Fitting a nanobody to an acidic and aromatic surface of the glycine cleavage H protein

A surface that mixes carboxylates with exposed aromatic rings poses an awkward problem for a binder. Covering the rings is usually favourable, but taking water from the neighbouring acids is costly unless polar partners replace it. Such a site, on the glycine cleavage system H protein from Crossiella, was the target for the nanobody (VHH) examined here. All structures and outcomes were computed from models of the complex and its interface, and none was measured.

The target sequence was: MAVKDLYQELADVPDKFDYTADHAWIEFGEDTVKLGLTAPASRCLGTVRYLSLPPRGARLEAGERCGLIASIRLCSDLFAPVSGEVVEVNTEVLDDPSLLLCSNDSDVSWLVKVRLTAWPEHVLTPEEYRECVGSAFPSHAKD

The starting nanobody was: DVQLQASGGGSVQAGGSLRLSCVASQNILSFNYMGWYRQVPGSQRERVALILGSLSYYAGSVEGRFTISRDNAKNSIYLQMNNLKPEDSAVYYCRAGGEGNYWGQGTQVTVSS

Modelled complex:
Amino acid sequence: MAVKDLYQELADVPDKFDYTADHAWIEFGEDTVKLGLTAPASRCLGTVRYLSLPPRGARLEAGERCGLIASIRLCSDLFAPVSGEVVEVNTEVLDDPSLLLCSNDSDVSWLVKVRLTAWPEHVLTPEEYRECVGSAFPSHAKD
Amino acid sequence: DVQLQASGGGSVQAGGSLRLSCVASQNILSFNYMGWYRQVPGSQRERVALILGSLSYYAGSVEGRFTISRDNAKNSIYLQMNNLKPEDSAVYYCRAGGEGNYWGQGTQVTVSS
Repeated sequence: MAVKDLYQELADVPDKFDYTADHAWIEFGEDTVKLGLTAPASRCLGTVRYLSLPPRGARLEAGERCGLIASIRLCSDLFAPVSGEVVEVNTEVLDDPSLLLCSNDSDVSWLVKVRLTAWPEHVLTPEEYRECVGSAFPSHAKD
Repeated sequence: DVQLQASGGGSVQAGGSLRLSCVASQNILSFNYMGWYRQVPGSQRERVALILGSLSYYAGSVEGRFTISRDNAKNSIYLQMNNLKPEDSAVYYCRAGGEGNYWGQGTQVTVSS
């Protein structure tokens, strides 16, 4: 592995988050989490035109549909990565989905904050997610 | 830099108990969460038990038998493992996550029939 490829892999999957297989990053607080889309997922989507998120007060159950994302390339349901209550929604991203280009800047690109009702069962470490991304999104552009 | 030292592994017969300890080189309140993972050679590392504030997670295979706890005064987390089974044999690692990604050295647990 070239040094450049290693550096890009670490930049795409920072150590500061945990992850889900559905390409969400998780930033833990005390009893809440911030959720956002990973850099690989944002790159795969391209230009996002529309984003529907669960509103403040919504109750999420992990694995159930909670929103929608549409780009010039595709339209996909969003599924809740955790169970809990939505305590805040990033209205700036709803108003300007191009902020998703800052995917690893959790102060900018976060989607919702959720007060957890249970520990998320399917959380991946950064190492586990890098393996997941490596098989799903090969790093051909780095060559 | 953060160092995590895991200890308490060993050999026991099935049905026995062990208590794993993990001591951090800095105040464990500075981490968002900590926990235990385990790995059998040739397999992926799996999540065993995690603690975040008052919330705890247990893998289904260990729920009811294992208990994670923390002692802030000793900068430590523990894994009390009861009613051990041969399937629990693995190297156990502690991890601190959330604001960084730190792993301890493993401690071997071997459960014989």

Residues were numbered sequentially along each chain, not by an antibody scheme. At the outset, the binder's CDR1 and CDR2 lay against target Phe28 and Trp119, while its CDR3 and framework met target Asp15, Asp18 and Thr125 to Glu127. Each round made one replacement in the best design so far, the incumbent.

Round 1 made the CDR1 replacement Tyr33His. The tyrosine had hydrogen bonded to target Asp18 and rested against that residue, Phe28 and Trp119. Predicted affinity was far higher, and the variant became the incumbent. Histidine kept the hydrogen bond and the aromatic contacts, while binder Leu55 gained contact with target Ala118. The smaller ring may have satisfied the aspartate with less crowding.

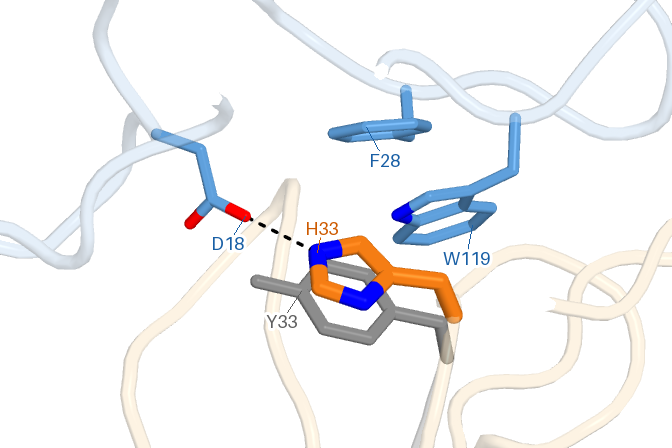
Tyr33His is shown beside target Asp18, Phe28 and Trp119, with the old side chain gray, the new one orange and target residues blue. These views use one predicted model apiece and draw its polar contacts as dashes; the description keeps to bonds found in a majority of the models.

Round 2 introduced Leu52Phe in CDR2, where leucine had touched target Phe28 and Trp119. The replacement gave higher predicted affinity and was carried forward. Phenylalanine retained those partners and also reached target Glu30, Asp31, Val33 and Leu116, and binder Leu55 now touched target Thr117. The broad ring probably covered surface that leucine had left open.

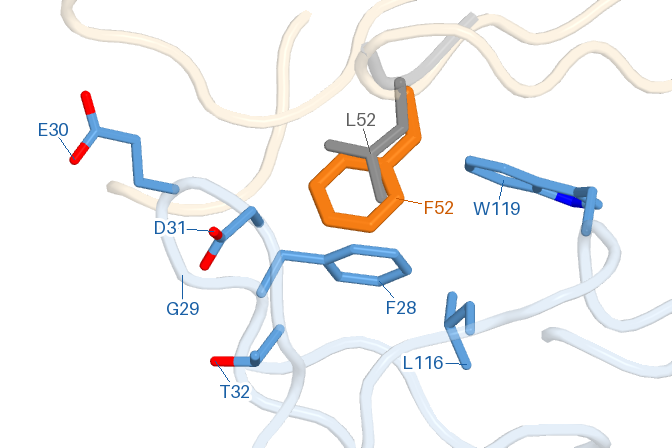
Leu52Phe is shown among target Phe28 to Thr32, Leu116 and Trp119.

In round 3, Gly97Leu added a side chain at a CDR3 position with no persistent target contact. Predicted affinity was lower, so glycine stayed. Leucine met target Lys16, Asp18 and Phe28, but binder Phe52, Arg95 and Asn101 lost contact with target Glu30, Thr125 and Pro126, respectively. The new packing apparently came at the expense of better interactions.

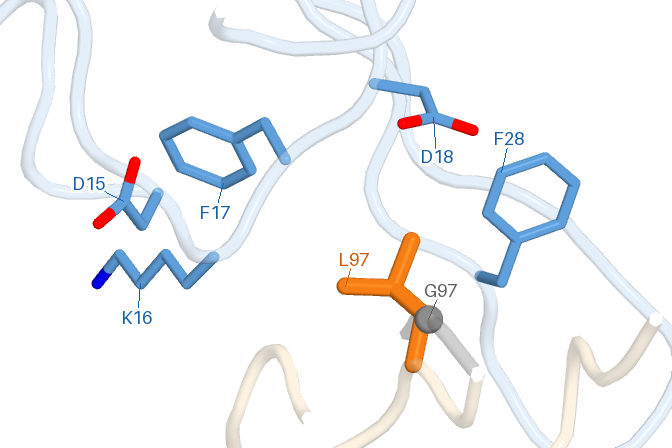
Gly97Leu is shown near target Asp15 to Asp18 and Phe28.

Round 4 tested Leu55Gln, replacing a CDR2 leucine that lay along target Leu116, Thr117 and Ala118. Predicted affinity was essentially unchanged, and the incumbent remained. Glutamine found no lasting partner, and the binder shifted. Target Asp18 lost its hydrogen bond to binder His33 but gained a salt bridge with binder Arg47, which also met target Trp119. Gains and losses may have roughly cancelled.

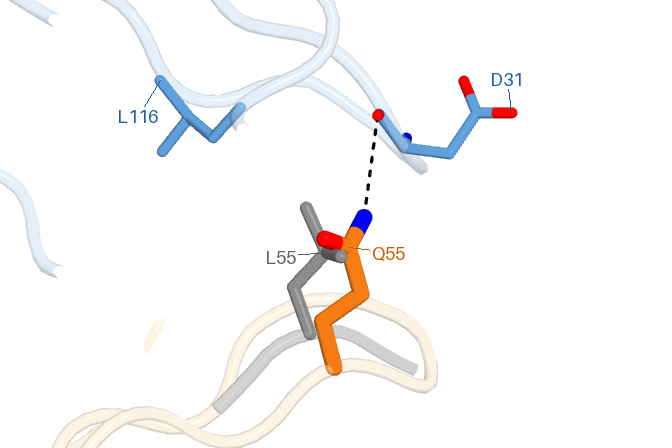
Leu55Gln is shown with target Asp31 and Leu116, the old binder superimposed on the new pose.

Round 5 replaced the same leucine, and its packing on target Leu116 to Ala118, through Leu55Tyr. The variant had far lower predicted affinity and was discarded. Tyrosine made no consistent contact, and binder Arg47 lost a salt bridge to target Glu128 without gaining one to Asp18. The bulky ring perhaps forfeited leucine's packing without the compensation seen with glutamine.

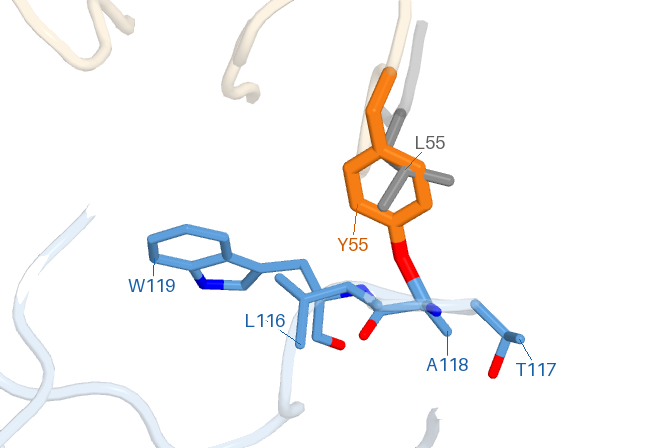
Leu55Tyr is shown alongside target Leu116 to Trp119.

Round 6 brought Arg95Ser to CDR3, where arginine formed a salt bridge with target Asp18 and touched Thr125. Predicted affinity fell steeply, and arginine was retained. The variant could not be placed reliably on the target, so its contacts were unknown. A short, neutral serine presumably could not replace the charge pairing.

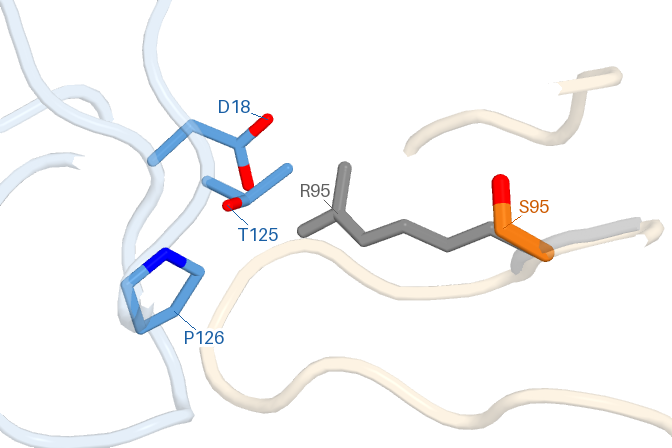
Arg95Ser is shown with target Asp18, Thr125 and Pro126, the variant superimposed on the earlier pose.

In round 7, Asn101Gly removed a CDR3 side chain that hydrogen bonded to target Glu127 and lay against Asp15 and Pro126. Far lower predicted affinity left the incumbent in place. No trustworthy pose emerged, which suggested that the asparagine's particular size and polar group helped to seat the loop.

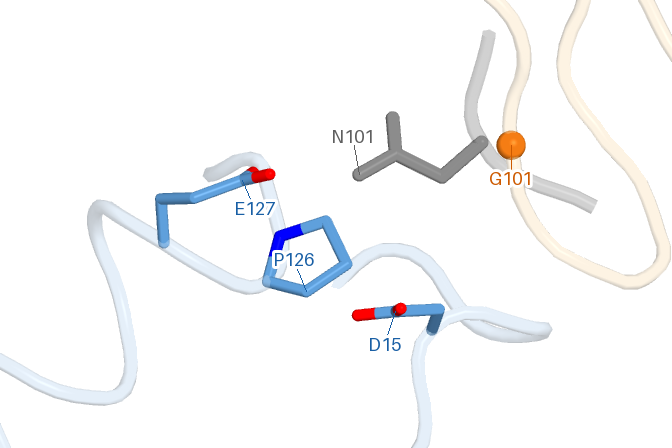
Asn101Gly is shown beside target Asp15, Pro126 and Glu127.

Round 8 examined Phe52Gln, exchanging the ring that spanned target Phe28, Glu30, Asp31, Val33, Leu116 and Trp119 for an amide. Predicted affinity was far lower, and phenylalanine stayed. Glutamine hydrogen bonded to the backbone of target Gly29 and Thr32 but no longer reached Asp31, Val33 or Leu116. Bonds that water could also supply were probably poor payment for the lost nonpolar packing.

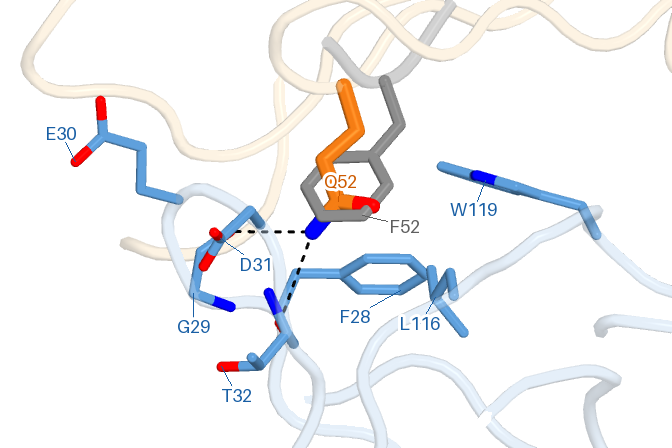
Phe52Gln is shown with target Phe28 to Thr32, Leu116 and Trp119.

Round 9 made Tyr57Leu in CDR2, where tyrosine rested on target Trp119. This lowered predicted affinity and was not kept. Leucine touched target Leu116 as well as Trp119, but the pose moved. Binder Arg47 gained contact with target Trp119, while binder His33 lost both that contact and its hydrogen bond to target Asp18. The aspartate gained no new partner, which may have outweighed the added packing.

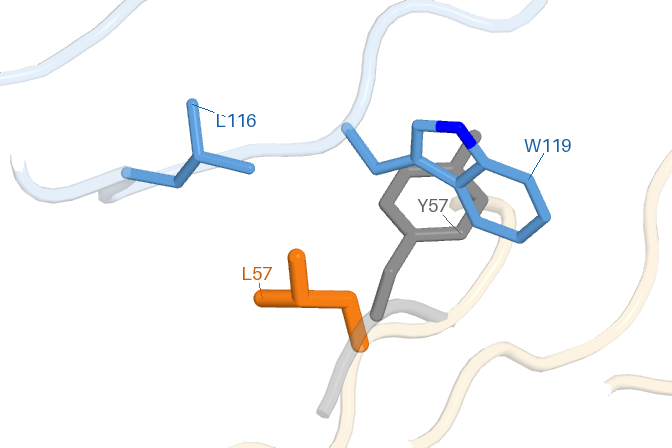
Tyr57Leu is shown with target Leu116 and Trp119, the old binder superimposed on the new pose.

In round 10, Phe52Thr put a small, branched residue in place of the ring lying between target Phe28, Val33, Leu116, Trp119 and the acidic loop. Predicted affinity came out lower, and the incumbent stood. Threonine reached only target Phe28 and Trp119, so reduced coverage was the likely cause.

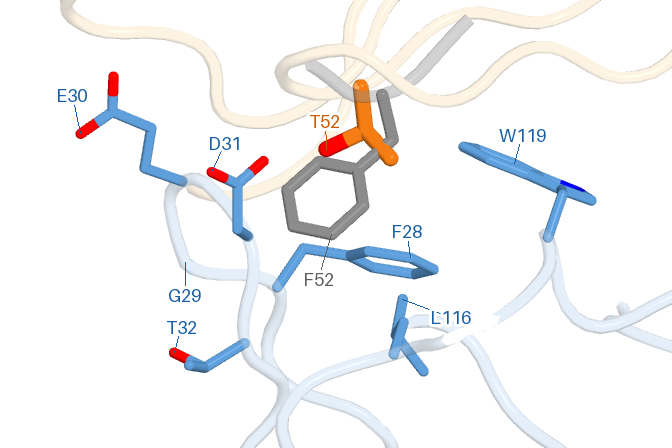
Phe52Thr is shown near target Phe28 to Thr32, Leu116 and Trp119.

Round 11 tried Leu55Ile at the contact with target Leu116, Thr117 and Ala118. There was little change in predicted affinity, and leucine was kept. Isoleucine touched target Leu116, Ala118 and Trp119. Binder Arg47 lost its salt bridge to target Glu128, as it had with tyrosine, but here the preserved aliphatic packing may have been enough to hold the balance.

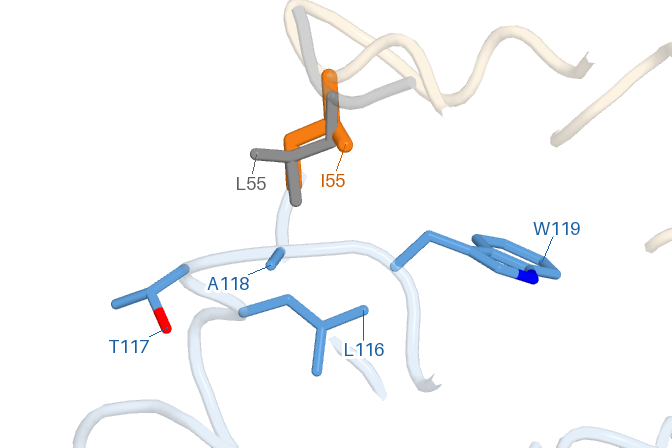
Leu55Ile is shown against target Leu116 to Trp119.

Round 12 introduced Gly98Arg at a CDR3 glycine that only grazed target Lys16 and Phe28. Predicted affinity was far lower, and the replacement was dropped. The model gave no dependable pose. Although a positive charge might seem suited to an acidic target, the loop may have lacked room for a large side chain or needed glycine's backbone freedom.

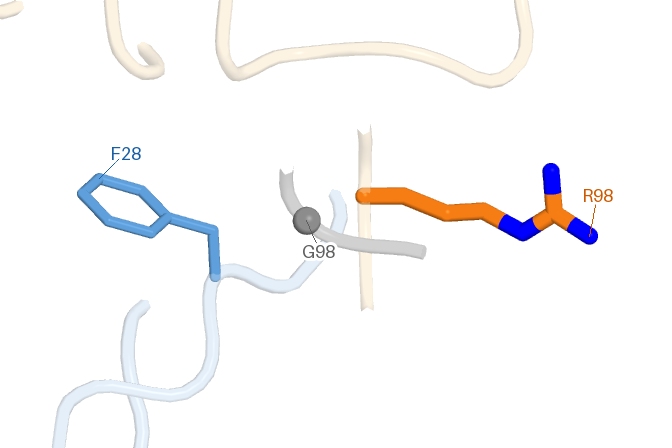
Gly98Arg is shown with target Phe28, the variant superimposed on the earlier pose.

In round 13, His33Ile replaced the ring that hydrogen bonded to target Asp18 and touched Phe28 and Trp119. The result was far lower predicted affinity, so histidine remained. Isoleucine kept the aromatic neighbours but lost the hydrogen bond, and binder Tyr37 parted from target Thr125. Since tyrosine had also made that bond, histidine's advantage probably lay in combining polarity with a compact, flat shape.

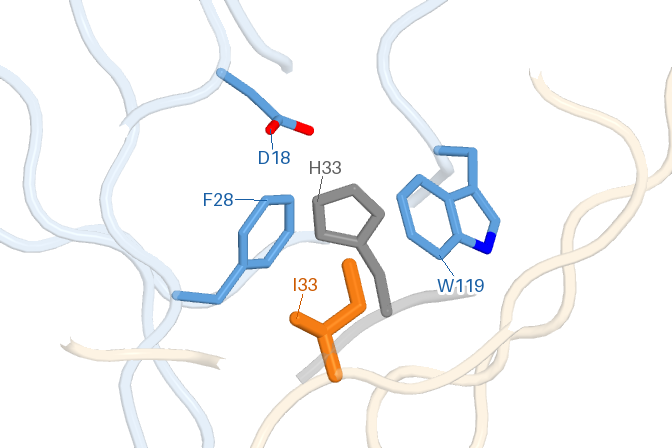
His33Ile is shown with target Asp18, Phe28 and Trp119.

Round 14 tested Ile51Pro at a CDR2 residue in only marginal contact with target Trp119. Predicted affinity dropped sharply, and isoleucine was retained. Proline's contact was just as marginal, but binder His33 came away from target Trp119, and binder Gln44 lost a hydrogen bond to target Glu131. Proline restricts the backbone and lacks an amide hydrogen, so it may have distorted the support for neighbouring residues.

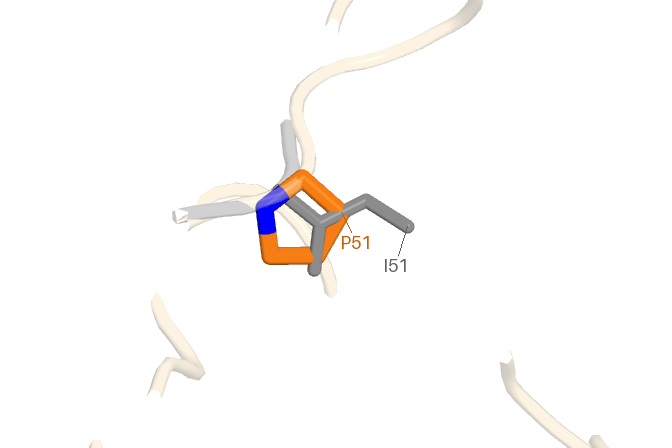
Ile51Pro is shown with no target residue near enough to be drawn.

Round 15 made Phe52Val, removing the ring that covered target Phe28, Glu30, Asp31, Val33, Leu116 and Trp119. With far lower predicted affinity, the variant was set aside. The pose shifted, and valine touched only target Phe28. Lost coverage was again the probable cause, and the shift may explain why valine fared worse than the similarly sized threonine.

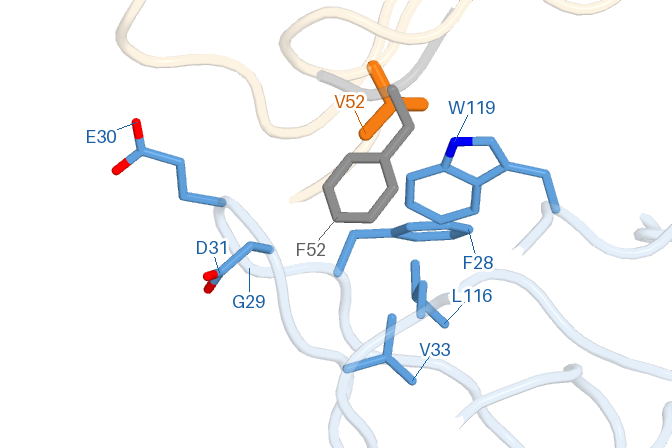
Phe52Val is shown among target Phe28 to Asp31, Val33, Leu116 and Trp119.

In round 16, Gly98Leu altered the glycine at the fringe of target Lys16 and Phe28. Predicted affinity was far lower, and glycine stayed. Leucine gained no stable contact, and the bond from binder Gln44 to target Glu131 disappeared. The contacts did not explain so large an effect, although the arginine result likewise suggested a need for glycine's small size or flexibility.

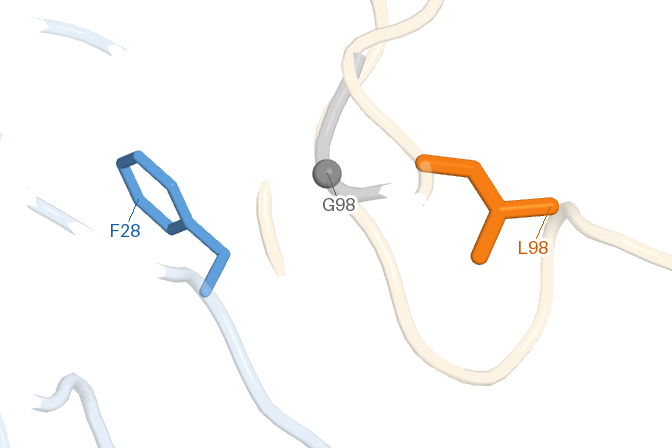
Gly98Leu is shown near target Phe28.

Round 17 examined Asn101Lys, where asparagine touched target Asp15 and Pro126 and hydrogen bonded to Glu127. The incumbent was kept, as predicted affinity proved far lower. The binding orientation was too uncertain for contacts to be assigned. Together with the glycine result, this implied that asparagine's geometry mattered more than a charge complementary to the nearby acids.

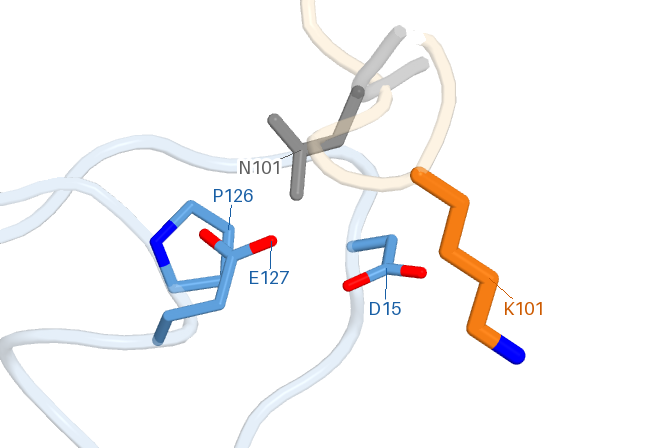
Asn101Lys is shown with target Asp15, Pro126 and Glu127, the variant superimposed on the earlier pose.

Round 18 introduced Tyr57Met at the tyrosine resting on target Trp119. Predicted affinity was higher, and the variant became the incumbent. Methionine lay against target Leu116, Ala118, Trp119 and Pro120. As with leucine, the pose shifted and binder His33 released target Asp18 and Trp119, but this time binder Arg47 formed a salt bridge with the aspartate besides touching the tryptophan. The flexible side chain's wider reach and this new charge pair plausibly accounted for the difference.

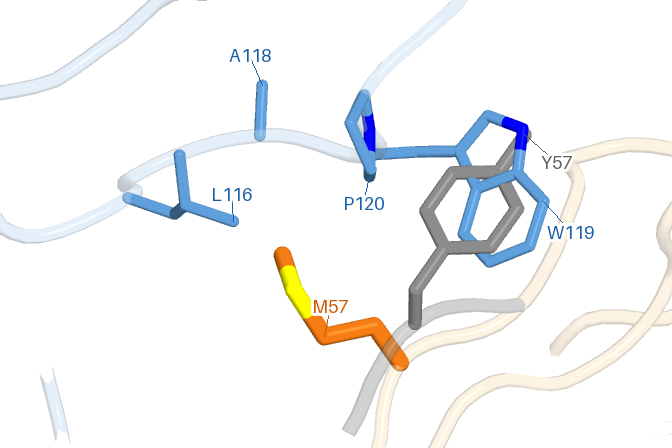
Tyr57Met is shown with target Leu116, Ala118, Trp119 and Pro120, the old binder superimposed on the new pose.

The best design overall was therefore Tyr33His + Leu52Phe + Tyr57Met, with a confidently modelled interface and far higher predicted affinity than the starting nanobody.

Its sequence was: DVQLQASGGGSVQAGGSLRLSCVASQNILSFNHMGWYRQVPGSQRERVALIFGSLSMYAGSVEGRFTISRDNAKNSIYLQMNNLKPEDSAVYYCRAGGEGNYWGQGTQVTVSS

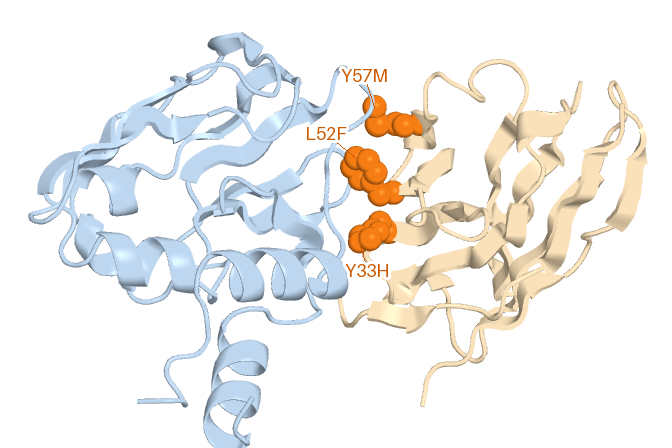
The final complex is shown with the target pale blue, the binder pale orange and the side chains that differ from the start as orange spheres.

Taken together, the predictions favoured broad nonpolar coverage of target Phe28, Val33, Leu116 and Trp119. On the binder, this meant an aromatic ring at position 52 and a long, flexible methionine at 57, supported by Leu50. Histidine was the best residue tried at binder position 33, although it touched only target Phe28 in the final pose. Binder position 55 was more permissive, accepting leucine, isoleucine or glutamine but not tyrosine.

Around that core, the predictions favoured precisely placed partners for the acids: binder Arg95 and Arg47 for target Asp18, and binder Asn101 and Trp103 for target Glu127. They disfavoured smaller or polar residues at binder position 52, proline at 51, bulky side chains in place of Gly97 or Gly98, and the loss of Arg95 or Asn101. Added positive charge or extra contacts did not in themselves raise predicted affinity. The preferred designs covered the nonpolar patch while keeping the neighbouring carboxylates paired.